The target is a bacterial ABM domain-containing protein.

Target sequence: MPSAVEITTFRLTPGLTLDAFIAANADIDPWLQTQPGFISRHICLREDGVVVDMLLWDSVEAGHRAANGVTTEMAASPVHAAIDQSTVTWTIAEARHVVIRR

Starting binder: SLLRRVGREDEEELPALIRLLLAILRVREAHGASREAIRRQIEWAARARESAYRRDPDPAILRAARFLRGLLE

Predicted starting complex, target first:
């Protein structure tokens, strides 16, 4: 059961497709699998072209540590060049009410 | 452009992550990113690899860093 929800929204660099952005995560996805507390990641595209990148973590602390790691441990990732950094909004919050399909 | 010095045959010999980076930077350049912005991205990528090399001195990491530095010259 997830205890923290991380939501990042951003636009891609002009001209870049969502599929190309997903491919740029070829190094990130296996790194996430090694991160303590990682549960899941969902990458979505809104109708207005904003990417929504949602991760579930065991704790807010786990999410913060991984977020710091993405710009340090994974600084070499091509993913950073794919994001229009001026459009990034980031938040993480503890899940205080959870409903899961029985 | 800095990216035109990379031939197709040379590119196929590059690590996959470098090829992805170059593809992204070509898109940025085609859509108006300045030469300075492209240079900063290449330098960032080179520095990240130089830092990684200090922690794990794999010759492949150093070769990739030197390739990226060469694009800046």
């Amino acid at each position: 059961m997830p205890s923290a929800v991380e939501i990042t929204t951003f636009r891609l660099t002009p001209g870049l497709t969502l599929d190309a952005f997903i491919a740029a995560n070829a190094d990130i996805d296996p790194w996430l699998q090694t991160q303590p507390g990682f549960i899941s990641r969902h990458i979505c595209l809104r109708e207005d072209g904003v990417v929504v990148d949602m991760l579930l973590w065991d704790s807010v602390e786990a999410g913060h540590r991984a977020a710091n790691g993405v710009t340090t441990e994974m600084a070499a990732s091509p993913v950073h060049a794919a994001i229009d950094q001026s459009t990034v909004t980031w938040t993480i919050a503890e899940a205080r009410h959870v409903v899961i399909r029985r | 452009s800095l990216l035109r010095r990379v031939g197709r045959e040379d590119e196929e010999e590059l690590p996959a992550l470098i090829r992805l980076l170059l593809a992204i930077l070509r898109v940025r350049e085609a859509h108006g990113a300045s030469r300075e912005a492209i240079r900063r991205q290449i330098e960032w990528a080179a520095r990240a690899r130089e830092s990684a090399y200090r922690r794990d001195p794999d010759p492949a990491i150093l070769r990739a860093a030197r390739f990226l530095r060469g694009l800046l010259e």

All structures here are predicted, and the binding outcomes are computed from them rather than measured.

## Variant 1

Problem: What does p.Arg49His do in the binder's third helix?

Solution: It ranks higher and is carried forward. Histidine rests against target Ala76, as arginine did, and its compact ring may suit that small residue better. Elsewhere, binder Leu20 gains target Ala23, while binder Val27 loses target Leu16.

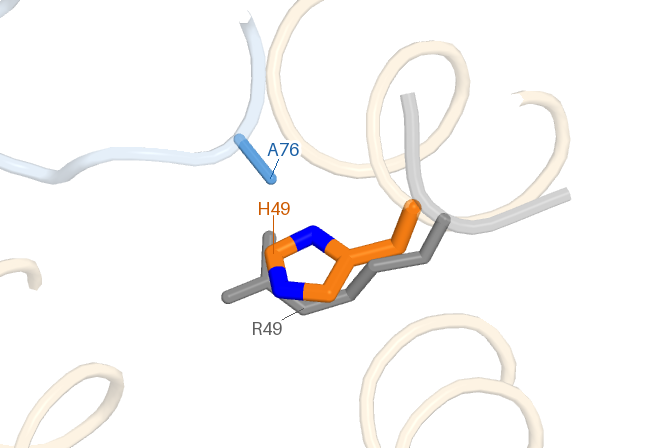
The p.Arg49His edit beside target Ala76, with the old side chain gray, the new one orange and target residues blue. The close-ups each come from a single predicted structure, whose polar contacts are dashed; the description keeps to bonds found in a majority of the models.

## Variant 2

Problem: Next door, how does p.Ala48Tyr fare?

Solution: Predicted binding is far weaker. Alanine sits against target Ala75 and Ala76, whereas the tyrosine variant cannot be placed reliably. There is probably no room for the ring.

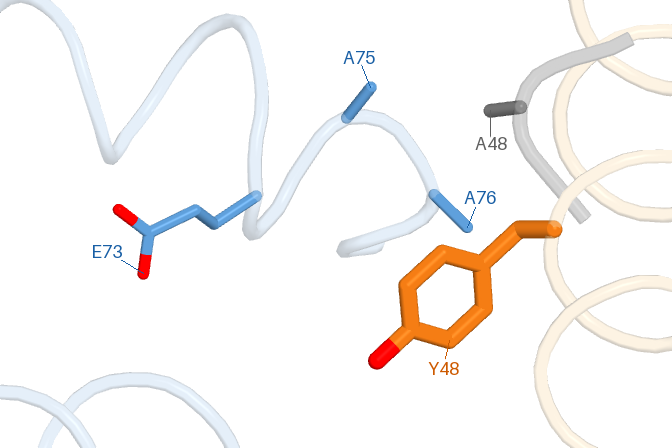
The p.Ala48Tyr edit with target Glu73, Ala75 and Ala76.

## Variant 3

Problem: What follows from p.Arg28Val in the binder's second helix?

Solution: It ranks much lower. Valine still touches target Thr13 but cannot make arginine's hydrogen bond to it. That loss may outweigh new contacts from binder Ile24 and Val27 to target Leu16.

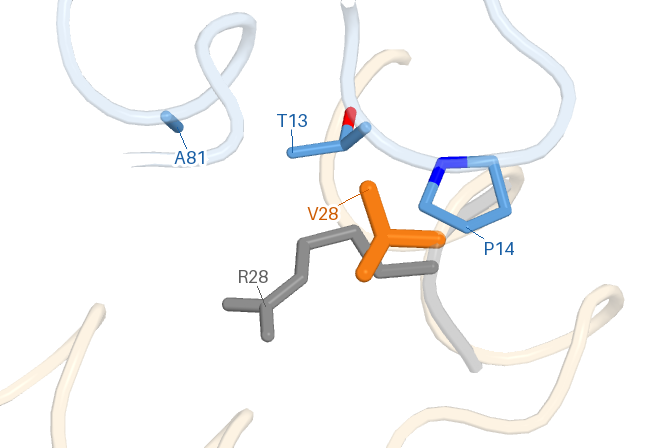
The p.Arg28Val edit with target Thr13, Pro14 and Ala81.

## Variant 4

Problem: How does swapping rings with p.His49Phe turn out?

Solution: It underperforms badly in silico. Either ring meets target Ala76, while binder Trp44 gains target His80 and binder Leu20 loses target Ala23. These shifts do not clearly explain the drop.

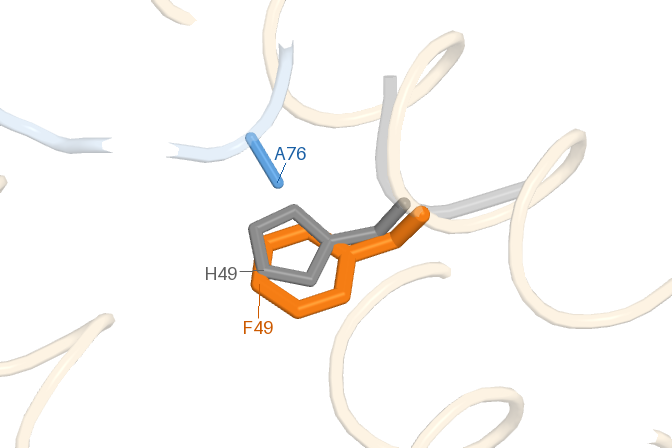
The p.His49Phe edit beside target Ala76.

## Variant 5

Problem: What happens when p.Ile24Val trims a second-helix side chain?

Solution: Predicted affinity decreases sharply. Valine keeps target Ala81 and Ala82 but no longer reaches Pro78. Binder Val27 regains target Leu16, apparently too little to compensate.

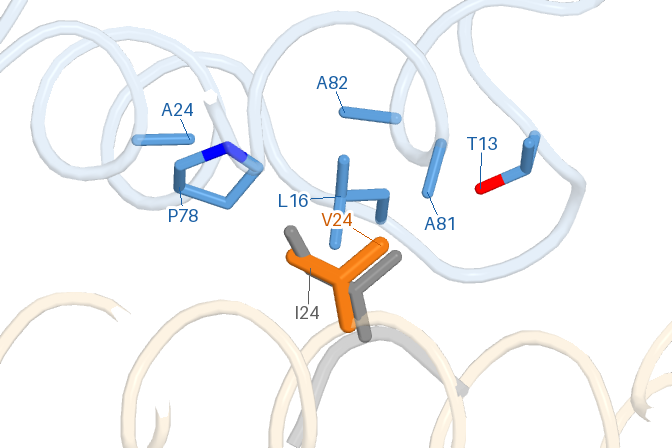
The p.Ile24Val edit with target Thr13, Leu16, Ala24, Pro78, Ala81 and Ala82.

## Variant 6

Problem: One turn earlier, what does p.Leu21Met do?

Solution: It is predicted to be harmful. Contact with target Pro78 persists, and binder Leu20 gains target Ala24. No lost contact explains the result, though flexible methionine may cost more to hold still.

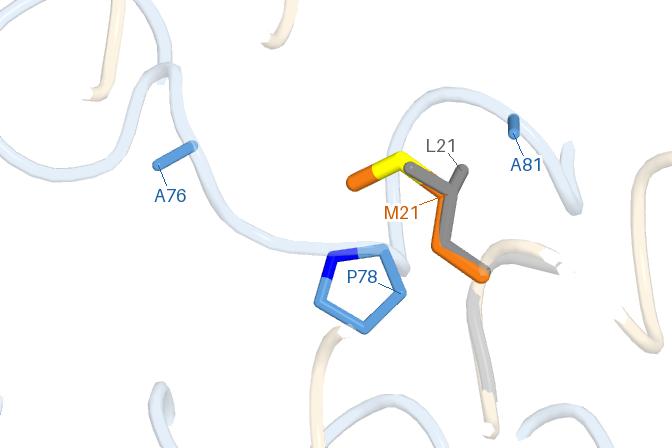
The p.Leu21Met edit with target Ala76, Pro78 and Ala81.

## Variant 7

Problem: How does p.Gln41Ile, in the third helix, compare?

Solution: Predicted binding is stronger, making this the best design so far. Both side chains only graze target Ala81, so the benefit may be indirect. Binder Arg28 now hydrogen-bonds to the backbone of target Ala81 and Ile83, and binder Val27 recovers target Leu16.

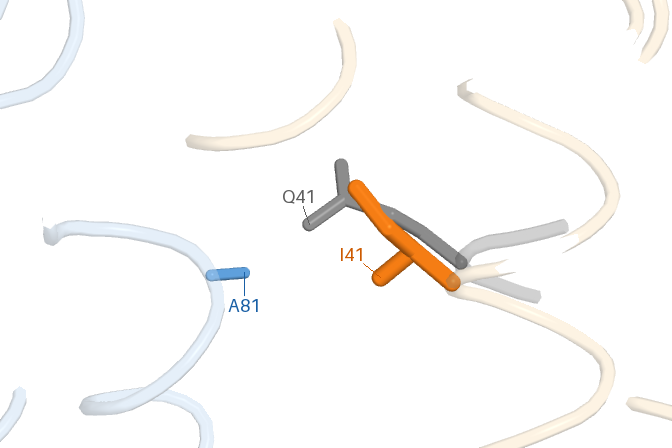
The p.Gln41Ile edit beside target Ala81.

## Variant 8

Problem: What does p.Val27Ile change in the second helix?

Solution: It is predicted to be harmless, ranking about level, and is not kept. Isoleucine retains target Gly15 but loses Leu16, so the extra carbon seems to add nothing useful.

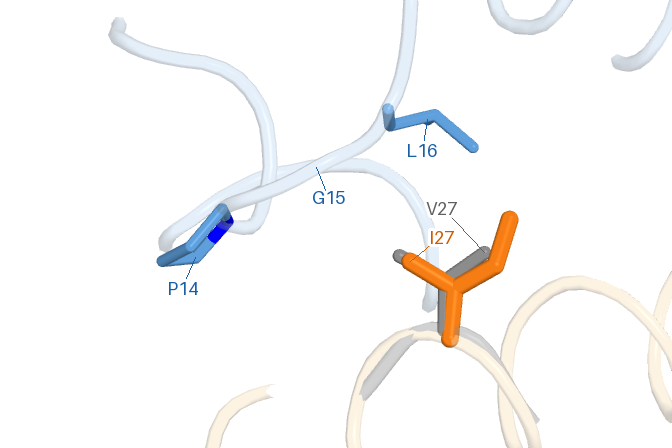
The p.Val27Ile edit with target Pro14, Gly15 and Leu16.

## Variant 9

Problem: How does an unbranched side chain, p.Ile24Met, perform?

Solution: It ranks far lower. Isoleucine nestles against target Pro78, Ala81 and Ala82, but methionine yields no trustworthy arrangement of the complex. Being hydrophobic is apparently not enough without a matching shape.

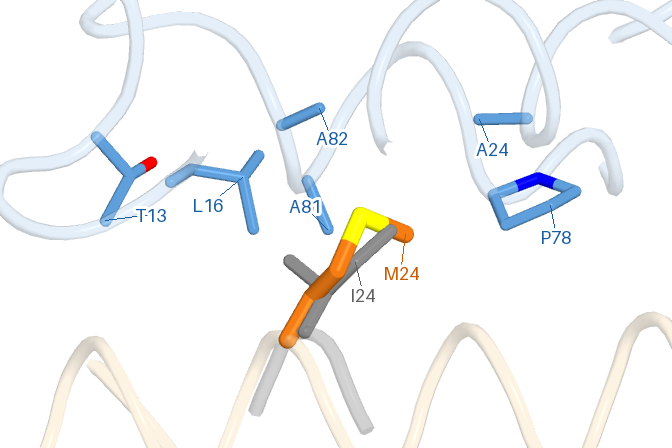
The p.Ile24Met edit with target Thr13, Leu16, Ala24, Pro78, Ala81 and Ala82.

## Variant 10

Problem: What comes of reversing a charge with p.Arg28Glu?

Solution: Predicted affinity decreases greatly, and the binder's placement becomes uncertain. Arginine touches target Thr13 and donates hydrogen bonds to the backbone of target Ala81 and Ile83. Like valine, glutamate has no side-chain donor, which may explain both results.

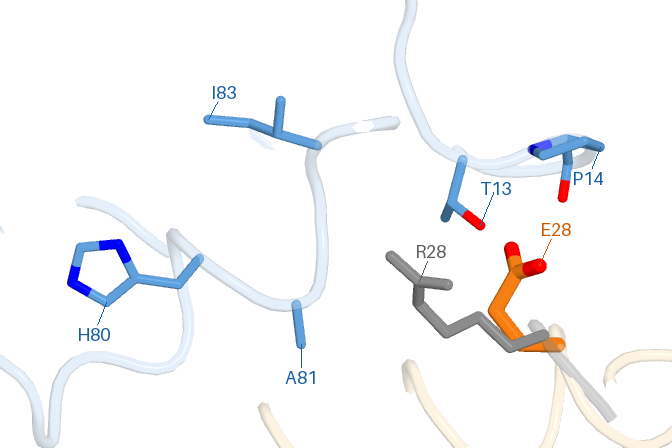
The p.Arg28Glu variant laid onto the earlier pose, with target Thr13, Pro14, His80, Ala81 and Ile83.

## Variant 11

Problem: What does a small polar residue do in p.Ile24Ser?

Solution: It is predicted to be very harmful, and no convincing bound position emerges. Serine probably lacks the nonpolar bulk with which isoleucine covers target Pro78, Ala81 and Ala82.

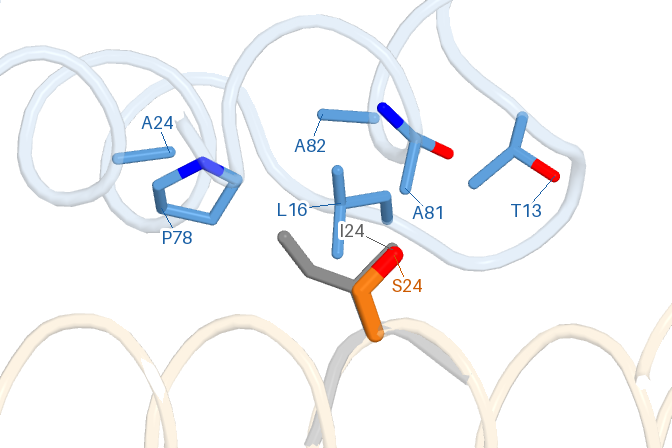
The p.Ile24Ser variant laid onto the earlier pose, with target Thr13, Leu16, Ala24, Pro78, Ala81 and Ala82.

## Variant 12

Problem: What happens when p.Leu20Ile moves a side-chain branch in the second helix?

Solution: It outperforms the best design so far in silico and replaces it. The residue keeps target Pro78 and trades target Ala23 for Ala24. Branching nearer the backbone may fit this nonpolar surface more closely.

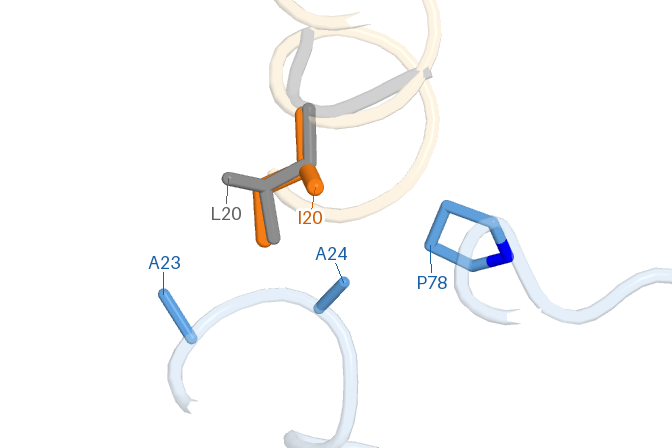
The p.Leu20Ile edit with target Ala23, Ala24 and Pro78.

## Variant 13

Problem: How does p.His49Phe fare in this updated binder?

Solution: It ranks lower. Phenylalanine preserves the contact with target Ala76, but binder Leu21 loses target Pro78. In both backgrounds the larger ring costs a second-helix contact, perhaps by nudging the whole binder.

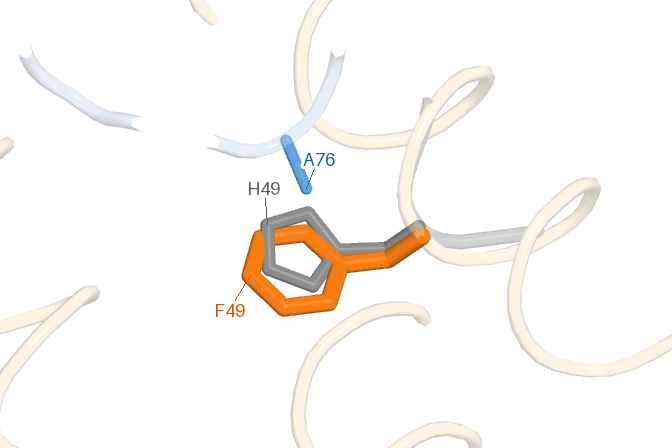
The p.His49Phe edit beside target Ala76.

## Variant 14

Problem: What is the effect of adding a charge with p.Ile20Glu?

Solution: Predicted binding is weaker. Glutamate keeps target Pro78 and shifts from target Ala24 to Ala23, while binder Leu21 loses its hold on the proline. A carboxylate is probably a poor match for these nonpolar neighbours.

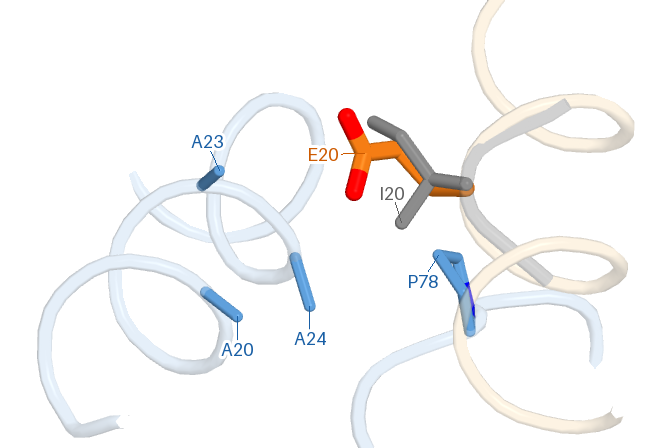
The p.Ile20Glu edit with target Ala20, Ala23, Ala24 and Pro78.

## Variant 15

Problem: Earlier in the second helix, what does p.Leu17Tyr do?

Solution: It underperforms by a wide margin in silico. Leucine spans target Asp27 and Pro78, while tyrosine touches only the proline, suggesting a poorer fit. Binder Arg28 gains a hydrogen bond to target Thr13, but binder Arg55 loses its bond to the backbone of target Glu73.

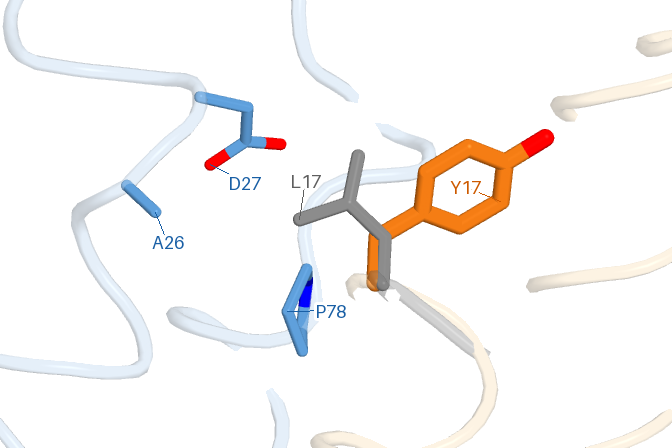
The p.Leu17Tyr edit with target Ala26, Asp27 and Pro78.

## Variant 16

Problem: Toward that helix's other end, how does p.His31Gln compare?

Solution: Predicted affinity decreases. Both residues lie against target Pro14 and Gly15, and binder Arg28 gains a hydrogen bond to target Thr13. The contacts leave the decline unexplained, though a flat ring may sit better on this loop.

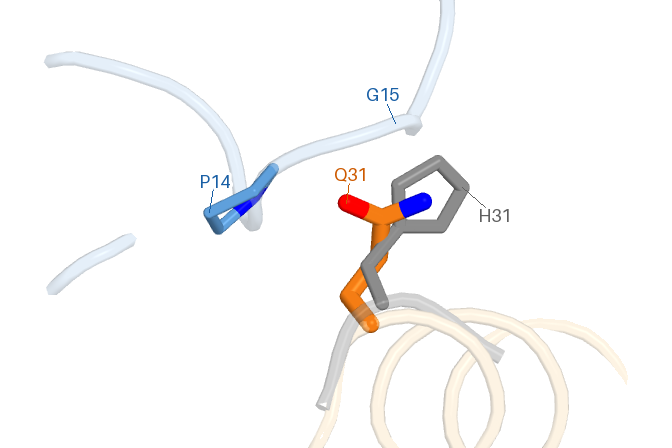
The p.His31Gln edit with target Pro14 and Gly15.

## Variant 17

Problem: What does a large aromatic residue bring in p.Ile24Trp?

Solution: Predicted binding is much weaker, with no dependable model of the complex. Tryptophan likely overfills the space that isoleucine occupies against target Pro78, Ala81 and Ala82.

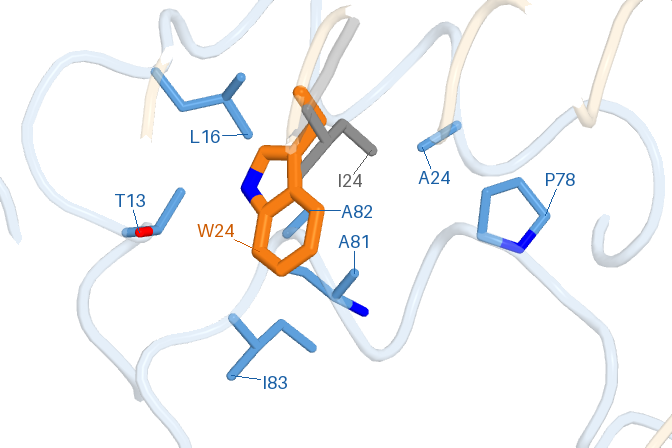
The p.Ile24Trp variant laid onto the earlier pose, with target Thr13, Leu16, Ala24, Pro78, Ala81, Ala82 and Ile83.

## The final design

The best design overall carries p.Leu20Ile/p.Gln41Ile/p.Arg49His. It ranks far higher than the starting binder, and its interface is predicted with confidence.

Final binder: SLLRRVGREDEEELPALIRILLAILRVREAHGASREAIRRIIEWAARAHESAYRRDPDPAILRAARFLRGLLE

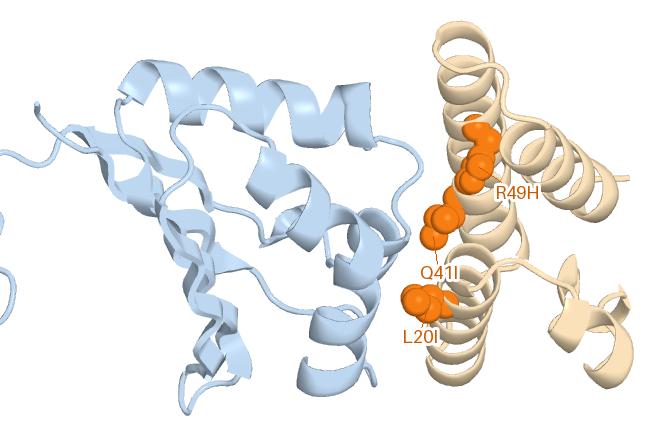
The final complex, with the target pale blue, the binder pale orange and side chains that differ from the start as orange spheres.

## What this target wants

The predictions favor branched, nonpolar side chains around target Pro78, supplied by binder Leu17, Ile20, Leu21 and Ile24. Binder position 24 looks especially demanding, since smaller, unbranched, polar and aromatic replacements all rank far below isoleucine. Tyrosine at 17, glutamate at 20 and methionine at 21 are also best avoided.

Further along that helix, the models favor binder Arg28, a long hydrogen-bond donor that can reach the backbone of target Ala81 and Ile83. Against the target loop from Pro14 to Leu16, binder position 27 accepts valine or isoleucine, and position 31 does better with histidine than glutamine.

In the binder's third helix, Trp44 meets target His80 and Arg55 hydrogen-bonds to the backbone of target Glu73, though no edit tests either. Isoleucine is preferred to glutamine at binder position 41, perhaps indirectly. Facing target Ala75 and Ala76, the predictions favor a small alanine over tyrosine at binder position 48, and a compact histidine over arginine or phenylalanine at 49.